# Fitting a two-helix minibinder to a DUF4164 family protein

How do you grip a helical surface on which greasy side chains sit right beside charged ones? Leucines and methionines favor burial, while the neighboring arginines and glutamates need water or a polar partner. That was the problem posed by our target, a DUF4164 family protein from Mesorhizobium sp. Every structure and outcome I describe was computed, and none was observed in an experiment.

Target sequence: MSTRGTMRHLDDLQKLADELIAEAQMLRERCRLSREQMSASRDELRLMVHTARNAKAEARKRRDENSQDRP

Starting binder, 74 residues: PSPRERFDAMLARIRRLIRENKQLLRRIRRVERKLAGVGVDDNPELRSIYDEVLGNHRFARRLLRRAERFDRAA

A script chose the edits, building each variant on the best design so far and comparing the two. I will always identify target residues as such; all others belong to the binder.

## S48G and V53A

We begin in the binder's second helix, where S48 hydrogen-bonded to target R28 and V53 rested against target C31. The predicted verdict was an improved binder, and both edits were carried forward.

G48 made no lasting contact, and A53 only grazed target C31. Meanwhile E52 gave up its salt bridge with target R28 and settled against that cysteine. Smaller side chains may have let the helix seat more comfortably, though neither edit was tested alone.

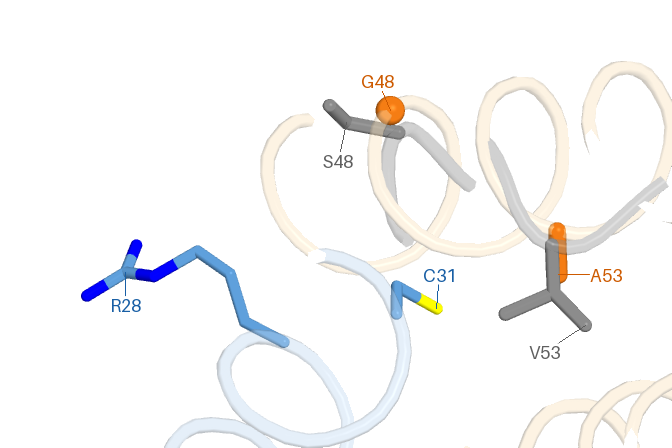
V53A and S48G near target R28 and C31, with old side chains in gray, new ones in orange and target residues in blue. These views use one predicted model apiece and draw its polar contacts as dashes; only those that persist from model to model count as bonds in the text.

## M10F, V31W, L46W and F59N

M10 lay against target E44, L45 and M48, and V31 against target L20 and E23. L46 brushed target A24, while F59 covered target M38 and R42. Together, these edits were predicted to weaken binding.

The new aromatics all reached further, and W31 even hydrogen-bonded to the backbone of target L20. But N59 lost target R42, and I14, V38 and N56 each lost a contact. Perhaps the added bulk disturbed the fit elsewhere.

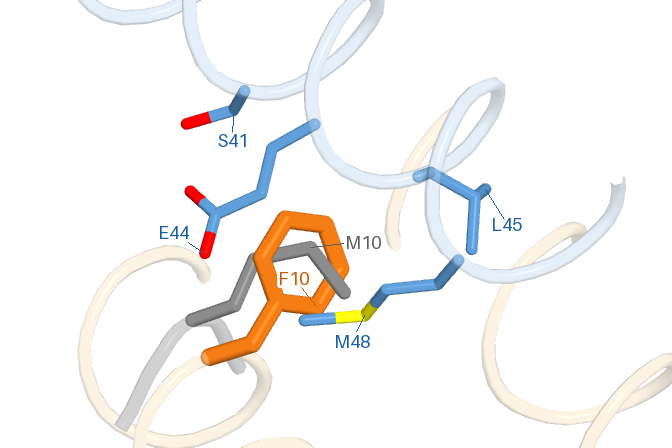
M10F with target S41, E44, L45 and M48.

## R16E, R30L, L35F and R66I

Of these four, only L35 was well engaged, with target A17 and L20. R16 skimmed target Q37, R66 skimmed target R42 and L45, and R30 had no regular partner. The computed binding outlook was negative.

E16 and L30 held nothing, and I66 leaned on target L45. F35 kept target L20 but lost A17, suggesting that a ring fitted there less well than leucine. F70 also slipped off target M48.

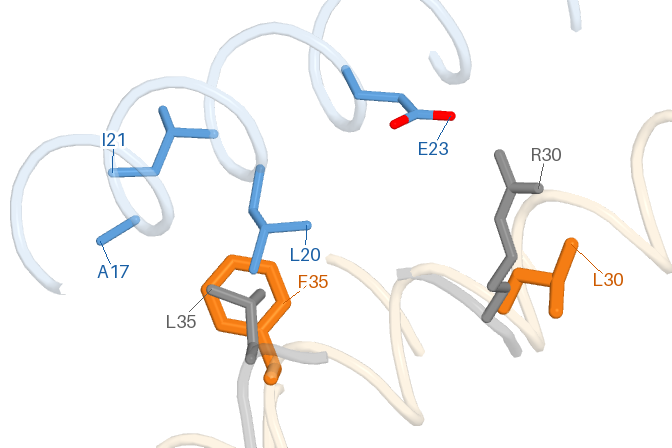
L35F and R30L with target A17, L20, I21 and E23.

## E45K, E52L, A53Y and F59Y

E45 hydrogen-bonded to target Q25 and paired with target R28. E52 and, lightly, A53 touched target C31, and F59 covered target M38 and R42. This variant was predicted to perform worse than the best design so far.

The whole pose moved: K45 now paired with target E44, and Y59 lay against target E23, L27 and R30. Removing both acids near target R28 while inserting a bulky tyrosine plausibly undermined the original alignment.

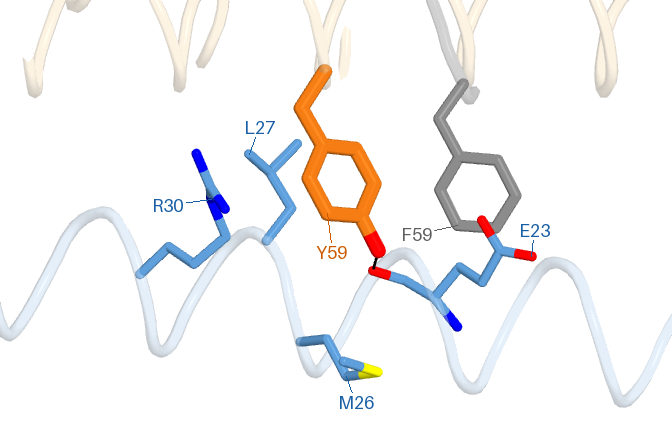
F59Y with target E23, M26, L27 and R30, the old binder laid onto the new pose.

## L24K and L63N

Here two leucines became polar. L24 had nestled against target R30 and C31, and L63 against target S41 and R42. The modelled verdict was a severely impaired binder.

K24 kept only target R30, placing like charges together, and N63 touched target M38 and R42. Leucine can cover the carbon stem of an arginine without the cost of burying a polar group, which may be what these positions needed.

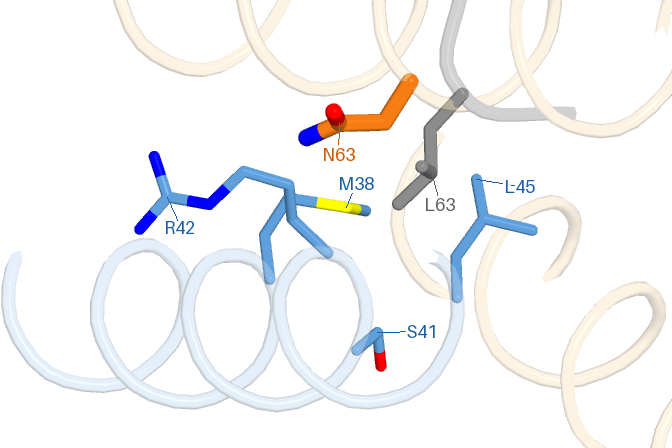
L63N with target M38, S41, R42 and L45.

## L63M and F70L

L63 sat against target S41 and R42, and F70 spanned target M48, V49 and A52. Both replacements stayed hydrophobic, and the pair was predicted to reduce binding.

M63 added target M38, but L70 no longer reached target A52. I14, N56 and A60 each lost a contact, and R66 came near the like charge of target R53. Shape probably mattered here as well as greasiness.

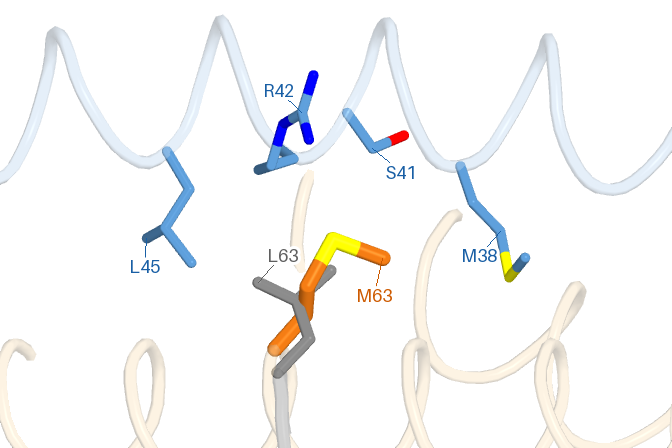
L63M with target M38, S41, R42 and L45.

## L24Q, E45T, A53G and L63M

L24 touched target R30 and C31, E45 engaged target Q25 and R28, A53 grazed target C31, and L63 met target S41 and R42. The predicted outlook was strongly negative.

Q24 gained a hydrogen bond to target S34 but left target C31, as did E52. T45 lost the acid's polar links, G53 stayed marginal, and M63 again added target M38. A new hydrogen bond apparently could not offset the lost packing and salt bridge.

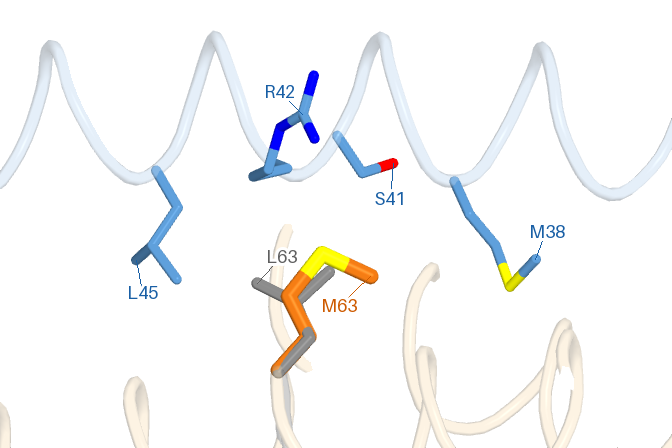
L63M, as modelled in this variant, with target M38, S41, R42 and L45.

## L17G, K34H, L35N and A60L

L17 lay against target Q37 and M38, K34 against target L20, L35 against target A17 and L20, and A60 against target M38. The variant performed far worse in the prediction.

G17 lost its contacts, H34 and N35 scarcely reached the target, and L60 simply kept target M38. N56 also lost its hydrogen bond to the backbone of target C31. Stripping hydrophobic cover from the first helix was a likely cause, and glycine may have loosened that helix too.

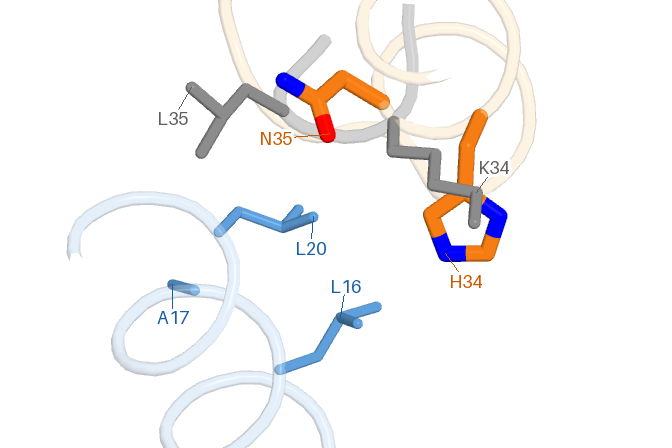
L35N and K34H with target L16, A17 and L20.

## I28L and F59E

I28 rested on target L27, and F59 on target M38 and R42. The computed verdict was a roughly equivalent binder, and the edits were not kept.

L28 preserved its contact. E59 still touched target M38 and formed a salt bridge with target R42, so charge pairing may have made up for the missing ring.

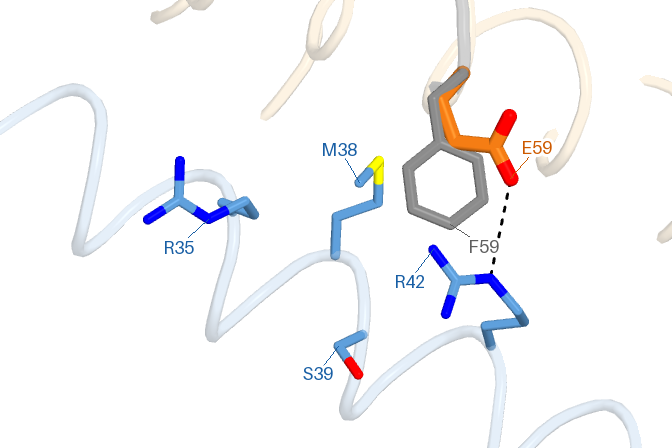
F59E with target R35, M38, S39 and R42.

## R6N and E52R

R6 only brushed target E44 and M48, while E52 lay against target C31. These edits were predicted to weaken binding sharply.

Neither new residue held a contact, and F70 lost target M48. I suspect the charge reversal, since position 52 had been within reach of target R28, but R6N was not tested separately.

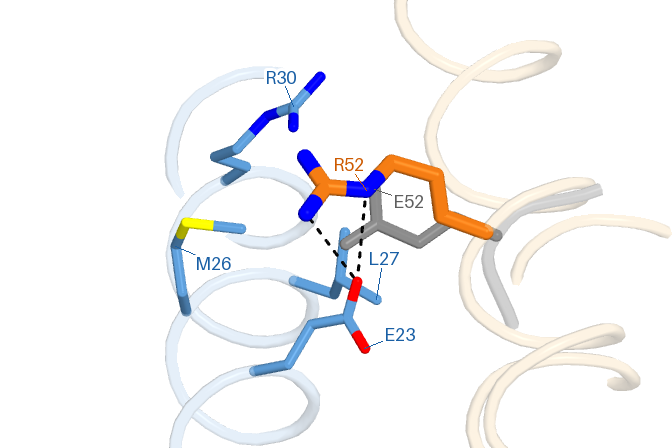
E52R with target E23, M26, L27 and R30, the old binder laid onto the new pose.

## N56Q and F70Y

N56 hydrogen-bonded to the backbone of target C31 and touched target R35 and M38. F70 covered target M48, V49 and A52. The modelled outlook was very poor.

Q56 retained the hydrogen bond but lost target M38, and Y70 lost target M48. These modest shifts hardly explain so large a drop, though a longer amide might have strained a close fit.

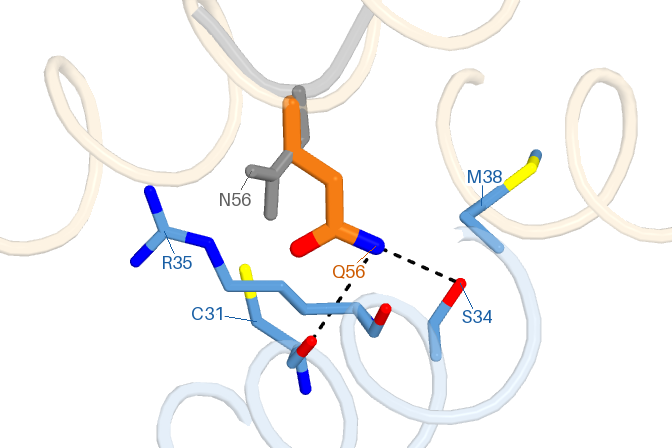
N56Q with target C31, S34, R35 and M38.

## I28T, A53V, F59L and R66E

I28 touched target L27, and F59 touched target M38 and R42. A53 had slight contact with target C31, as did R66 with target R42 and L45. This variant was predicted to fall behind the best design so far.

The restored V53 met target C31, and E66 met target L45. However, T28 nearly let go of target L27, and L59 lost target R42 with no salt bridge in exchange. Those losses may have outweighed the gains.

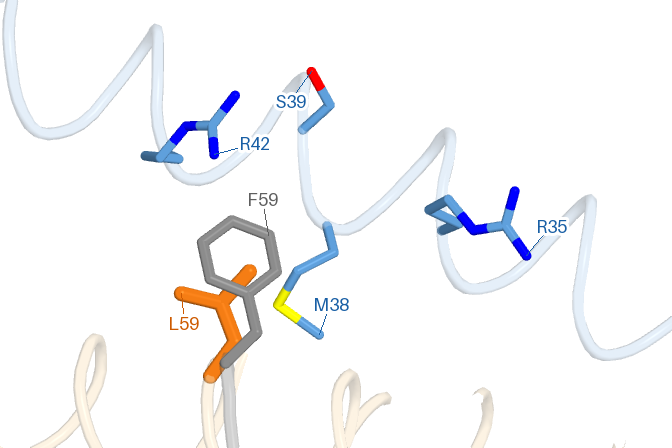
F59L with target R35, M38, S39 and R42.

## N56K and A67M

N56 held the backbone of target C31 and touched target R35 and M38, while A67 faced target L45. The predicted verdict was a badly impaired binder.

The complex could not be modelled reliably, so I have no new contacts to describe. Lysine near target R35 could have been repelled, or either longer side chain could have crowded the interface.

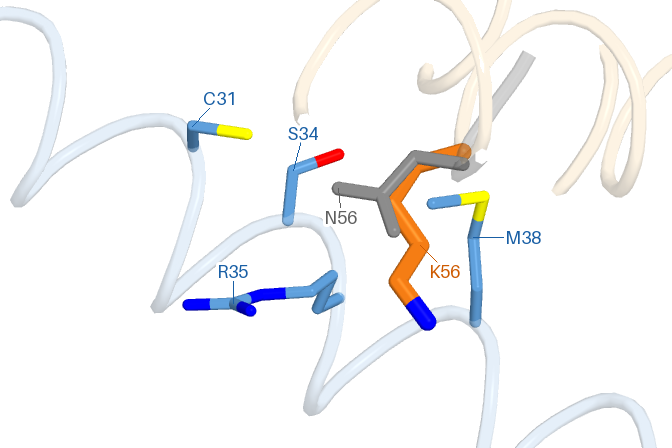
N56K with target C31, S34, R35 and M38.

## F7Y, I28F, F59S and R66Q

F7 met target M48, I28 met target L27, F59 covered target M38 and R42, and R66 skimmed target R42 and L45. The set weakened predicted binding.

Y7 and F28 kept their partners, and Q66 remained peripheral. S59 lost target R42, while N56 and A60 both came off target M38. Thinner cover around that methionine may have cost more than E52 recovered by pairing again with target R28.

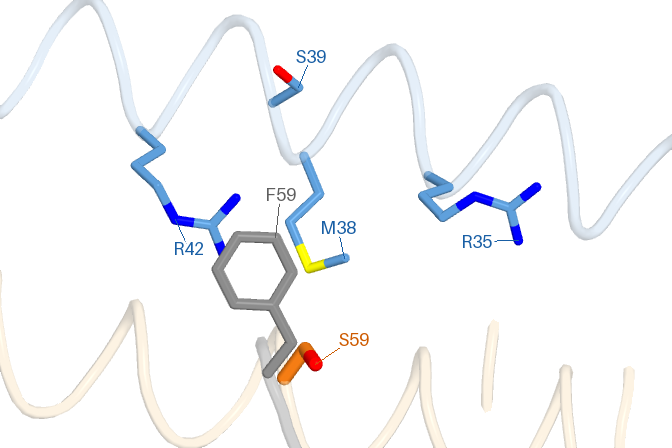
F59S with target R35, M38, S39 and R42.

## K34Q and N56Q

K34 leaned on target L20, and N56 linked the backbone of target C31 with contacts to target R35 and M38. The computed outlook was strongly negative.

Q34 kept its contact, but Q56 retained only target R35, without the hydrogen bond. Every variant replacing N56 had now fared far worse. Each carried another edit, yet the pattern suggested that asparagine's short reach suited this spot.

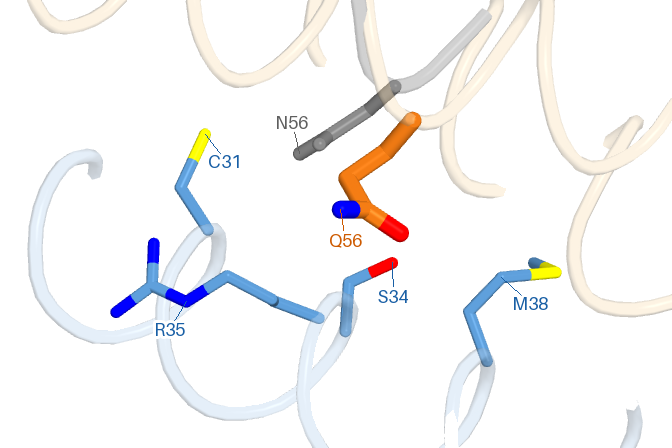
N56Q, as modelled in this variant, with target C31, S34, R35 and M38.

## L24F and R27K

L24 lay against target R30 and C31. R27 paired with target E23, touched target L27 and sat near the like charge of target R30. The variant was predicted to perform worse than the best design so far.

F24 kept both partners, but I28 lost target L27. K27 lost the salt bridge while staying near target R30, plausibly leaving repulsion without its compensation.

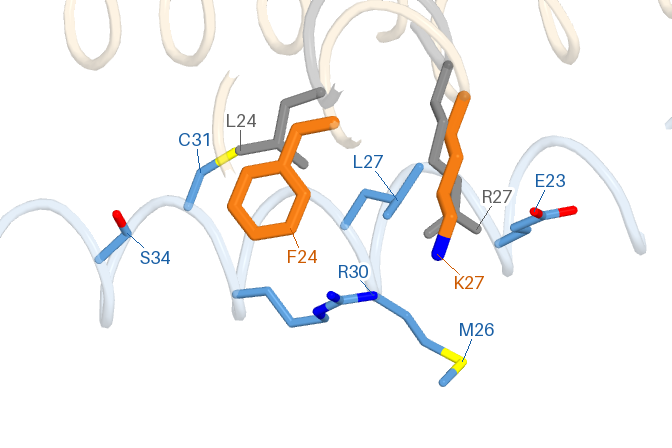
L24F and R27K with target E23, M26, L27, R30, C31 and S34.

## M10L, L46V, I49A and R66D

M10 touched target E44, L45 and M48, and I49 touched target A24 and R28. L46 grazed target A24, and R66 grazed target R42 and L45. The predicted verdict was an improved binder, and all four edits were carried forward.

L10 added target S41, which I14 lost, while V46 and D66 stayed marginal. A49 kept only target R28, and E52 regained its salt bridge with that arginine. Trimming position 49 may have made room for the pairing, and D66 may have eased repulsion from nearby target arginines. No single edit can take the credit.

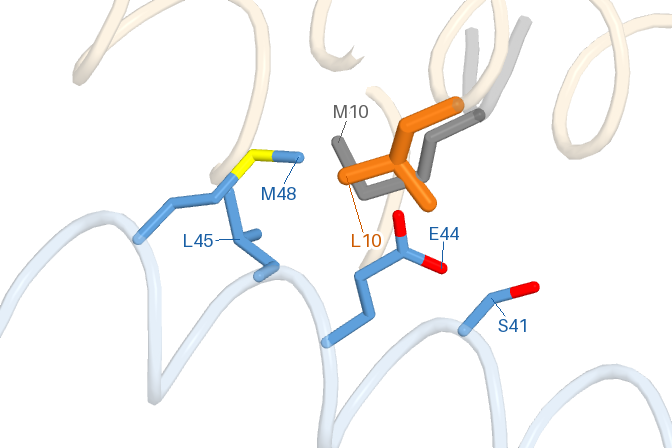
M10L with target S41, E44, L45 and M48.

## N43Q and H57F

N43, in the connecting loop, touched target I21, while H57 had no consistent partner. These edits left predicted binding about as it was and were not kept.

Neither replacement engaged the target, and F59 and L63 shifted their contacts a little. Both edited positions seemed peripheral.

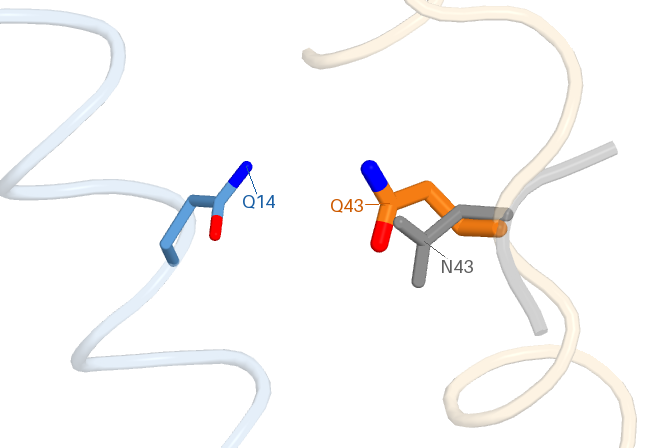
N43Q with target Q14, the old binder laid onto the new pose.

## What this target wants from a binder

The best design overall carried M10L, L46V, S48G, I49A, V53A and R66D. It was predicted to bind better than the start, with a confidently modelled interface.

Final sequence: PSPRERFDALLARIRRLIRENKQLLRRIRRVERKLAGVGVDDNPEVRGAYDEALGNHRFARRLLRDAERFDRAA

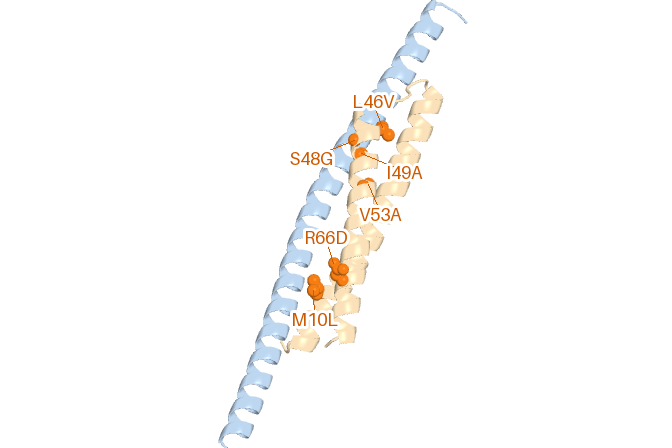
The final complex, with the target in pale blue, the binder in pale orange and side chains that differ from the start as orange spheres.

Because edits always came in groups, the advice for each position is an inference. The predictions favor a long hydrophobic seam: leucines at 10, 17, 24, 35 and 63, isoleucine or leucine at 28, valine at 31, and F7 and F70 around target M48. They favor small residues at 48, 49 and 53.

Among polar contacts, they favor N56 at the backbone of target C31, acids at 45 and 52 for target R28, and R13 and R27 opposite target E44 and E23. N21 supplied a hydrogen bond to target S34, though it was never varied. Position 59 appeared to need a side chain that engages target R42, either phenylalanine or glutamate.

The predictions argue against polar replacements for the seam's leucines, longer side chains at 56, positive charge near target R28, and bulk added merely to touch more of the target.